# Mutations in a minibinder for the ribonuclease P protein

The target was the ribonuclease P protein component from Mycobacteriales.

Target sequence: MLPEPHRLRRRADFASTVRRGKRAARQDVVVHALADAKAESLVGDPGPRFGLVVSKAVGPAVIRHRVARRLRHICASLVDEVSEGSYVVIRALPGSATATSAELDRQLRSGLRKLDLLSVGRSG

Starting binder sequence: SPSLREAILASYSERLKDLSPKQQATFIELMDEALEMLEEGEPFVQADPGGPDGPSGFGREEIKSPEDLMEFMEFLFELAKSDPAEDNQ

Backbone model:
């Protein structure tokens, strides 16, 4: 479970992250990220904030809840590695229903690295 | 009178012309899924459980006014627009 200060909560912040942010598509997820979003919303917001989109394209409710839980767990591990003040929206693609947590972790990290929002030199 | 679906599409008609056919199809699919999930009460955008303020999302309990719905549709439009427009040559 993501700590409260690391959750995207406002509807407008989800749309703004997609509209203004950069996009990196991977096999089972799409990452949208907006660096330094403080200029728009909150001065001094200390860390990254994450939001998830898991539609019926992923599967029935039990599958969607499982995918969302895995993604939230991975995001919690990323809090200290993603640029402060970033907003991140993650869209689960249909393949996420059968992807392992390790595969989703790799894809999220790869996407964030491509967007230059993950710490340099991390081995993984 | 026209269905809610038709009203939304009319509201977006000019903006949809700026999208590729593939992106338009994506918006329509997302819109239709969202409208169905709102009728069922399932959240489309997953908010984390817990916390004193509760989850923030676009579920039935979160969408109570026309303005709430239009914010949700705007998010879906931006998602569709963000996908590659068409295969490049």
């Amino acid at each position: 479970m993501l700590p409260e200060p690391h959750r995207l909560r406002r509807r407008a912040d989800f749309a703004s992250t997609v509209r203004r942010g950069k996009r990196a598509a991977r096999q089972d997820v799409v990452v949208h990220a907006l660096a330094d979003a403080k200029a728009e919303s909150l001065v001094g917001d200390p860390g990254p904030r994450f939001g998830l989109v898991v539609s019926k394209a992923v599967g029935p409710a039990v599958i969607r809840h499982r995918v969302a839980r895995r993604l939230r767990h991975i995001c919690a591990s990323l809090v200290d590695e993603v640029s402060e003040g970033s907003y991140v929206v993650i869209r689960a693609l249909p393949g996420s229903a059968t992807a392992t947590s390790a595969e989703l972790d790799r894809q999220l990290r790869s996407g964030l690295r491509k967007l230059d929002l993950l710490s340099v030199g991390r081995s993984g | 009178s026209p269905s809610l679906r038709e009203a939304i599409l009319a509201s977006y008609s000019e903006r949809l012309k700026d999208l590729s056919p593939k992106q338009q199809a994506t918006f329509i699919e997302l819109m239709d899924e969202a409208l169905e999930m709102l009728e069922e009460g399932e959240p489309f955008v997953q908010a984390d459980p817990g916390g004193p303020d509760g989850p923030s999302g676009f579920g039935r309990e979160e969408i109570k006014s026309p303005e709430d719905l239009m914010e949700f549709m705007e998010f879906l439009f931006e998602l569709a627009k963000s996908d590659p427009a068409e295969d490049n040559q």

All structures and binding outcomes here were computed predictions, and none was measured.

## G54→W and E71→Q

The binder's loop residue G54 had no steady partner, while E71, in helix 3, formed a salt bridge with target R11. With both mutations, the predicted binding outlook was strongly negative.

The mutant could not be placed confidently on the target, so the starting sequence remained the working design. Neutralizing E71 may have cost its salt bridge, or tryptophan may have distorted a loop that needed glycine's flexibility.

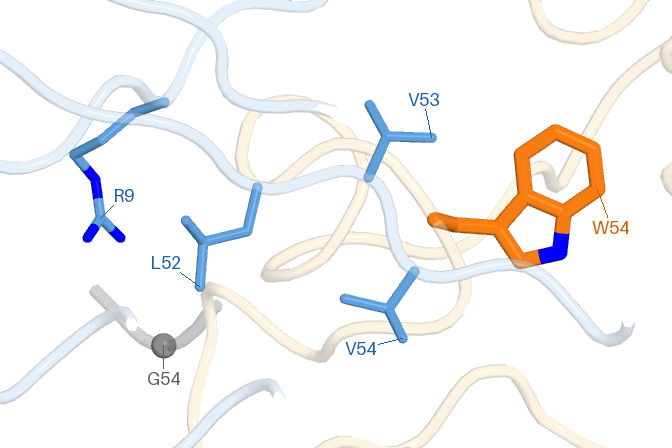
G54→W laid onto the earlier pose, with the old residue in gray, the new side chain in orange and target R9, L52, V53 and V54 in blue. In every panel, a dashed line is a polar contact in that particular model; the description keeps to bonds found in a majority of the models.

## D83→S

Binder D83, in the loop after helix 3, made salt bridges with target R23 and R91. Under D83→S, predicted binding was far worse.

No reliable pose emerged, and the mutation was dropped. Serine is short and neutral, which suggested that these arginines needed a negative partner.

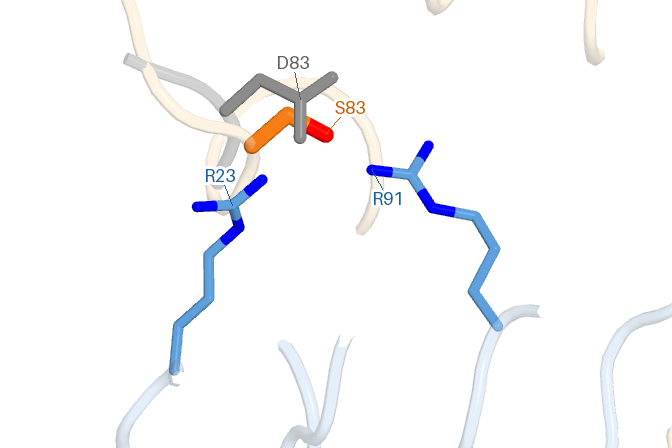
D83→S laid onto the earlier pose, with target R23 and R91.

## D53→P and E62→D

Both binder positions lay in a loop. D53 had no lasting contact, and E62 made a backbone hydrogen bond to target R11. As a result of these mutations, predicted affinity increased, and the mutant became the working design.

P53 also lacked a steady partner and D62 only grazed target R11, but binder P49 now met target C75. Proline may have stiffened the loop favorably, although neither mutation was tested alone.

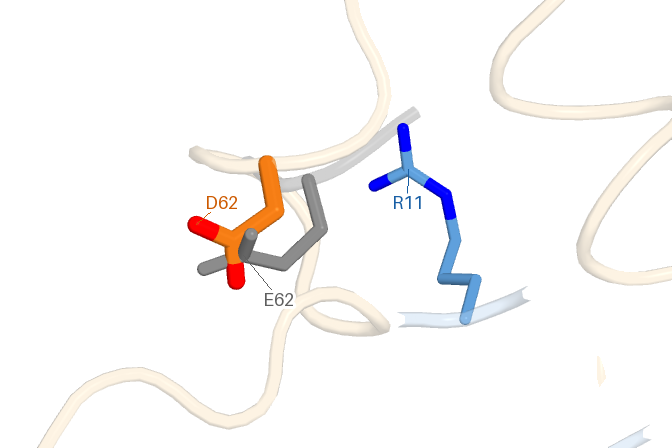
E62→D beside target R11.

## F44→P and Q46→V

Binder F44, just before strand 1, rested against target V53 and S55 and paired its backbone with target V54. Q46, in that strand, paired with target L52 and hydrogen-bonded to target R72. If both mutations were made, the binder was expected to bind far worse.

The pose shifted, P44 lost steady contact, and V46 merely brushed target V53 and V54. Proline lacks an amide hydrogen and valine cannot hydrogen-bond through its side chain, so either could have loosened this stretch. Neither was kept.

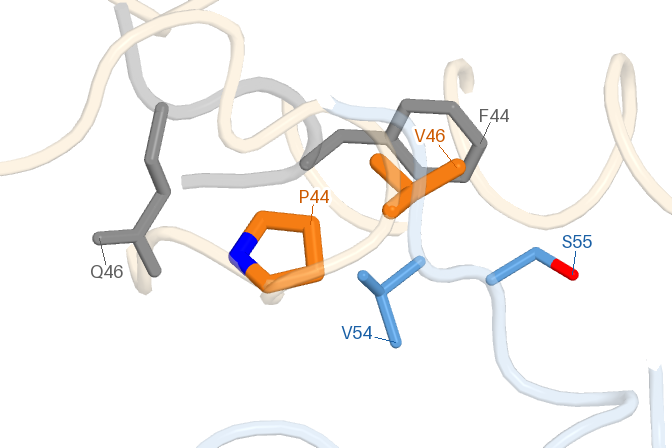
F44→P and Q46→V with target V54 and S55, the old binder laid onto the new pose.

## E33→S and D83→E

Binder E33, in helix 2, hydrogen-bonded to target S55 and touched target K56, while D83 bridged target R23 and R91. The predicted binding outlook for this pair was positive, and both entered the working design.

S33 stayed against target K56 and bonded to its backbone, and E83 kept the salt bridges. Binder D48 also gained a salt bridge with target R7, and G50 a backbone bond with target R72. Serine's compact fit or glutamate's longer reach could have been responsible.

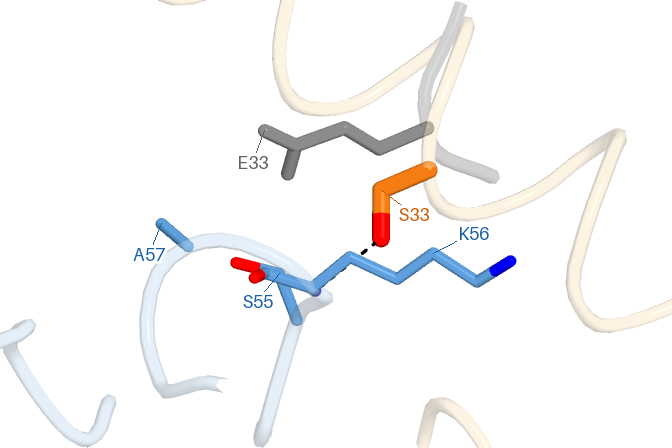
E33→S with target S55, K56 and A57.

## M37→D

Binder M37, in helix 2, lay across target S55, K56 and R64. Under M37→D, modelled binding was worse, so methionine stayed.

D37 formed a salt bridge with target K56, but those from binder E42 to target R64 and binder D48 to target R7 disappeared. A new charge pair apparently could not replace a long, flexible side chain covering this surface.

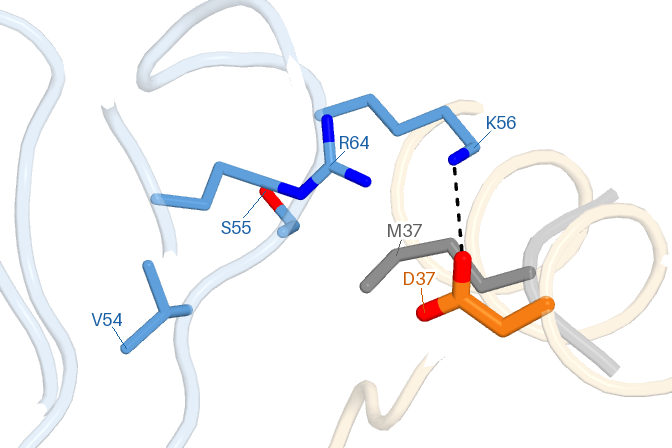
M37→D with target V54, S55, K56 and R64.

## F75→I

Binder F75, in helix 3, sat in a hydrophobic patch of target F14, A15, V18, V53 and V89. As a result of F75→I, computed affinity fell sharply, and the mutant was set aside.

I75 touched target R11, F14 and A15 but no longer reached the valines. The pose moved, and binder F44 lost its backbone pairing with target V54. The shorter, branched side chain probably left the patch underfilled.

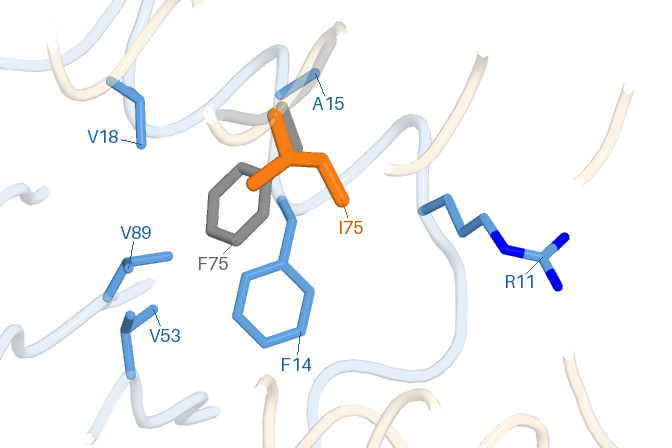
F75→I with target R11, F14, A15, V18, V53 and V89.

## E61→F and E83→Q

Of these binder loop residues, E61 had no stable contact and E83 paired with target R23 and R91. With both mutations made, the binder was predicted to bind worse, and neither was retained.

In a shifted pose, F61 reached target R11 and F14, but Q83 only skimmed its former partners. Loss of the negative charge was a plausible cause, consistent with D83→S, though F61 may have contributed.

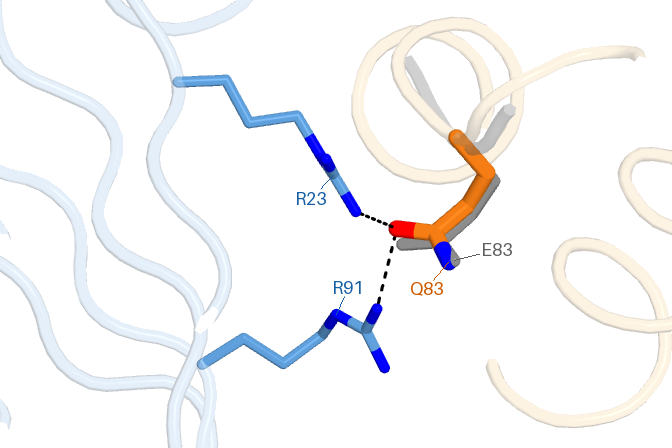
E83→Q with target R23 and R91.

## Q46→Y and D62→Y

The binder's strand residue Q46 bonded to target R72 and the backbone of target L52, while loop residue D62 lightly touched target R11. The predicted binding outlook with two tyrosines was strongly negative, and the working design stood.

Y46 kept the backbone pairing and leaned on target L52, A68 and R72, while Y62 hardly engaged target R11. Elsewhere, binder E42, G57 and F58 lost interactions with target R64, R11 and F14, respectively. Either bulky ring may have disturbed its neighbors.

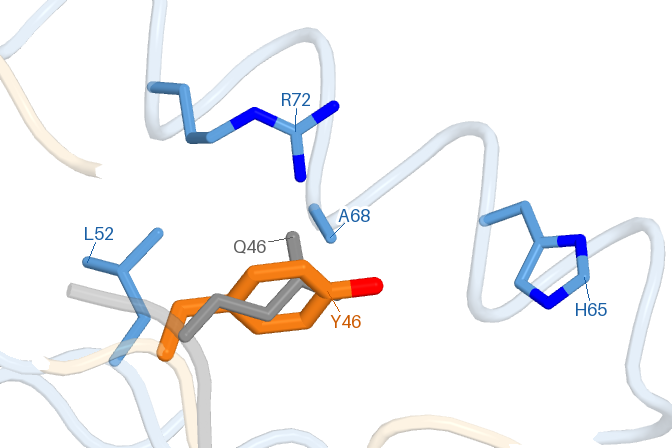
Q46→Y with target L52, H65, A68 and R72.

## F58→D

The binder's loop residue F58 rested on target R11 and F14. Under F58→D, predicted binding was worse, so phenylalanine remained.

D58 found no steady partner despite carrying a charge opposite to arginine's, and binder M37 and F44 also lost contacts. This site seemed to reward a broad nonpolar ring more than a negative charge.

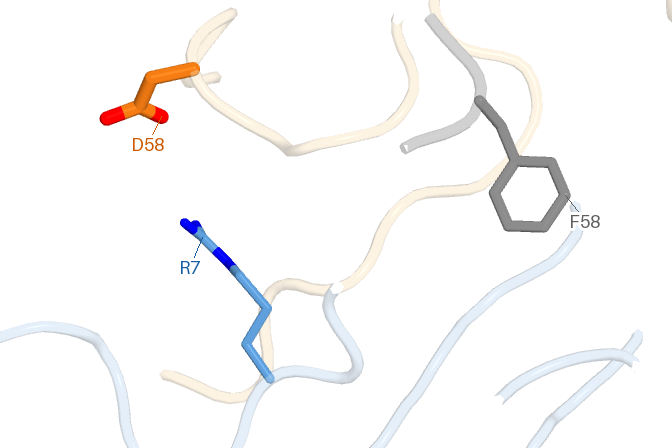
F58→D with target R7, the old binder laid onto the new pose.

## E78→A

Binder E78, in helix 3, touched target V18 and R19. After E78→A, predicted affinity roughly held, and the working design was unchanged.

A78 still met target V18, while binder E74 formed a salt bridge with target R19. That neighbor may have compensated, even though binder R15 also brought a like charge near the same arginine.

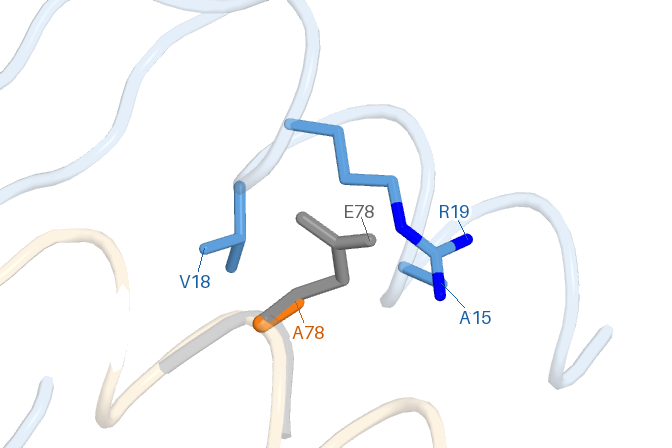
E78→A with target A15, V18 and R19.

## F44→L and F75→W

Binder F44 lay along target V53 to S55, and F75 occupied the hydrophobic patch facing helix 3. If both were mutated this way, the binder was expected to bind worse, so neither change was adopted.

Both new residues kept the old contacts, and W75 added a hydrogen bond to the backbone of target F14. However, binder M37 lost target S55, K56 and R64, while other binder residues gained contacts nearby. Altered side-chain sizes may have reseated helix 2, but the contacts did not single out either mutation.

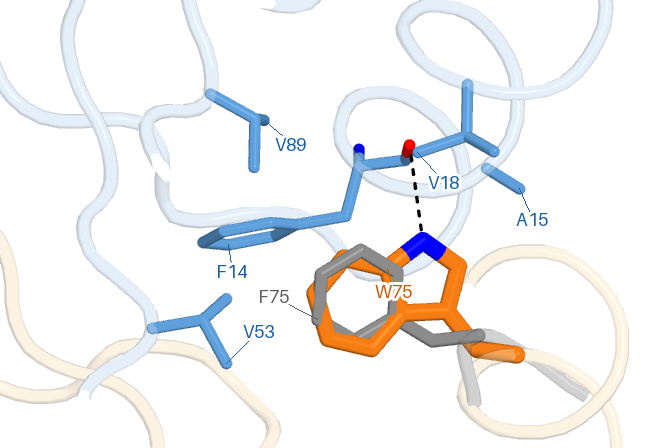
F75→W with target F14, A15, V18, V53 and V89.

## A47→V

Binder A47, in strand 1, made only glancing contact with target L8, F14, F50 and G51. The predicted binding outlook for A47→V was about neutral, and alanine stayed.

V47 settled against target F14, and binder D48 gained backbone pairing with target F50. Contacts lost by binder M37 and E42 may have offset these gains.

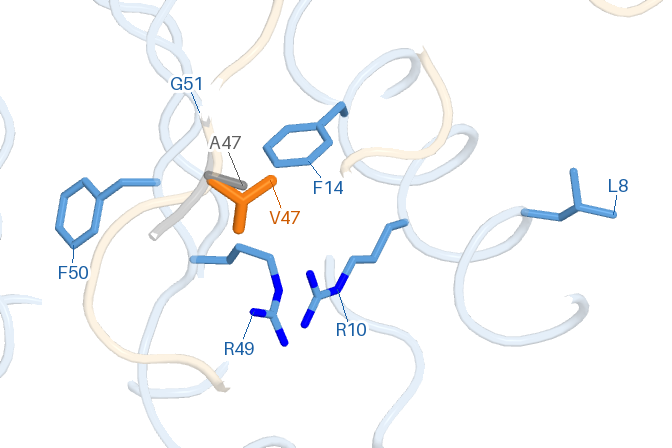
A47→V with target L8, R10, F14, R49, F50 and G51.

## A47→L and S82→T

Binder A47 sat loosely by target L8, F14, F50 and G51, and S82, ending helix 3, grazed target V18, R23 and H32. Under these mutations, modelled binding was worse, and both were dropped.

L47 reached target F14, while T82 touched target H32 and made a backbone hydrogen bond to target R23. Yet the pose shifted, and binder F44 came unpaired from target V54. Extra bulk at either site may have displaced the binder.

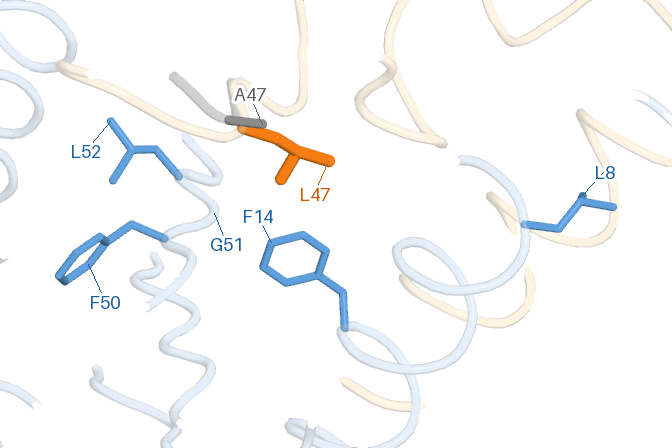
A47→L with target L8, F14, F50, G51 and L52.

## D48→G

Binder D48, in the loop after strand 1, formed a salt bridge with target R7 but lay near the like-charged target E4. As a result of D48→G, predicted affinity increased, and the mutant became the working design.

G48 paired its backbone with target F50. The binder backbone also gained hydrogen bonds from P49 and P52 to target R7 and from G50 to target R72, although some packing was lost elsewhere. Glycine probably relieved repulsion and let the loop settle closer.

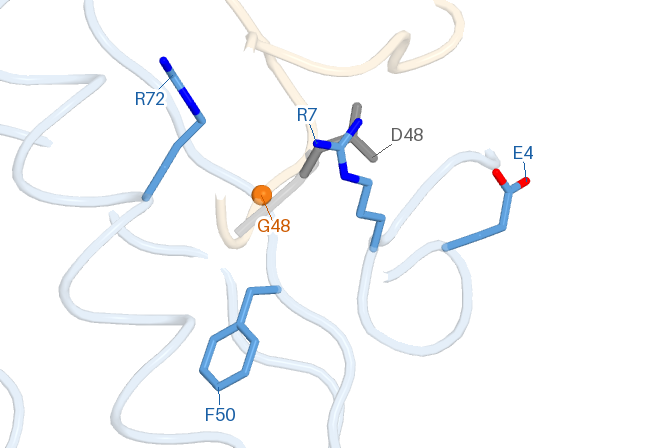
D48→G with target E4, R7, F50 and R72.

## F44→W and P49→A

These binder residues flanked strand 1. F44 ran along target V53 to S55, while P49 nestled among target H6, F50, C75 and A76 and bonded through its backbone to target R7. With both mutations made, the binder was predicted to bind far worse, and the working design was retained.

W44 preserved the old contacts, but A49 kept only target F50 and C75, and binder G50 lost a hydrogen bond to target R72. Losing proline's shape and rigidity may have loosened the loop, though tryptophan's bulk could also have mattered.

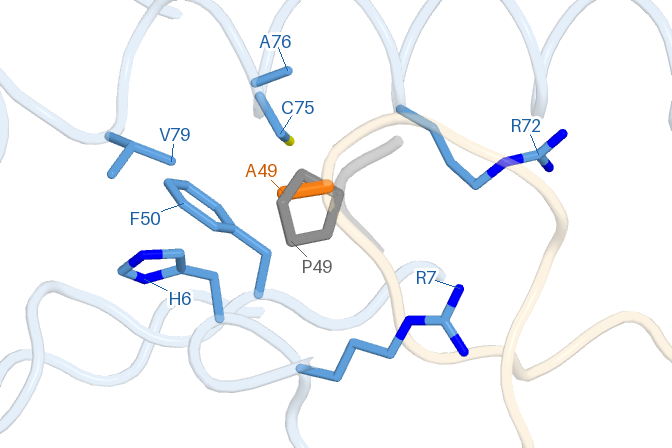
P49→A with target H6, R7, F50, R72, C75, A76 and V79.

## The final design

The best design carried E33→S, D48→G, D53→P, E62→D and D83→E. Its interface was confidently modelled, and its predicted binding was far better than that of the start.

Final binder sequence: SPSLREAILASYSERLKDLSPKQQATFIELMDSALEMLEEGEPFVQAGPGGPPGPSGFGREDIKSPEDLMEFMEFLFELAKSEPAEDNQ

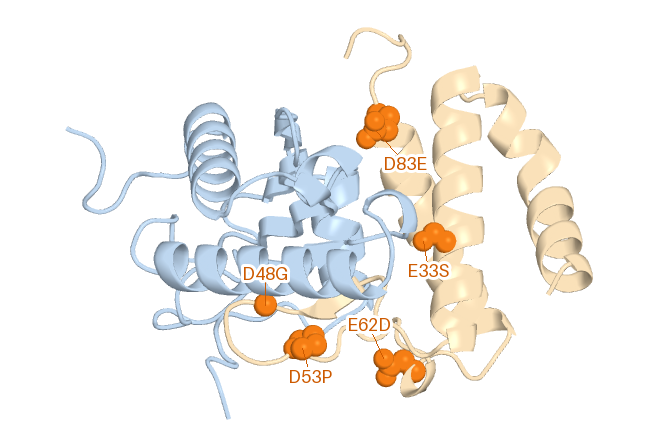
The whole final complex, with the target in pale blue, the binder in pale orange and side chains that differ from the start as orange spheres.

## What the predictions favored

The predictions favored a binder whose backbone at positions 44, 46 and 48 paired with target V54, L52 and F50. Glycine suited position 48 better than aspartate, and the following loop bonded to target R7 and R72. Mutants replacing binder F44, Q46 or P49 all fared worse, although each carried two mutations.

Nonpolar coverage also mattered. The preferred binder residues were F75 in the patch around target F14, V18 and V53, F58 against target R11 and F14, and M37 across target S55, K56 and R64. Around these, acidic side chains met the target's basic ones. The evidence was clearest for binder position 83, facing target R23 and R91, while binder D68 and E71 paired with target R11. Binder position 47 tolerated valine and position 78 alanine.

The predictions argued against neutralizing binder position 83, shrinking F75 to isoleucine, or trading M37 or F58 for aspartate. They also cautioned against adding bulk in and beside strand 1, where new local contacts repeatedly came with losses elsewhere.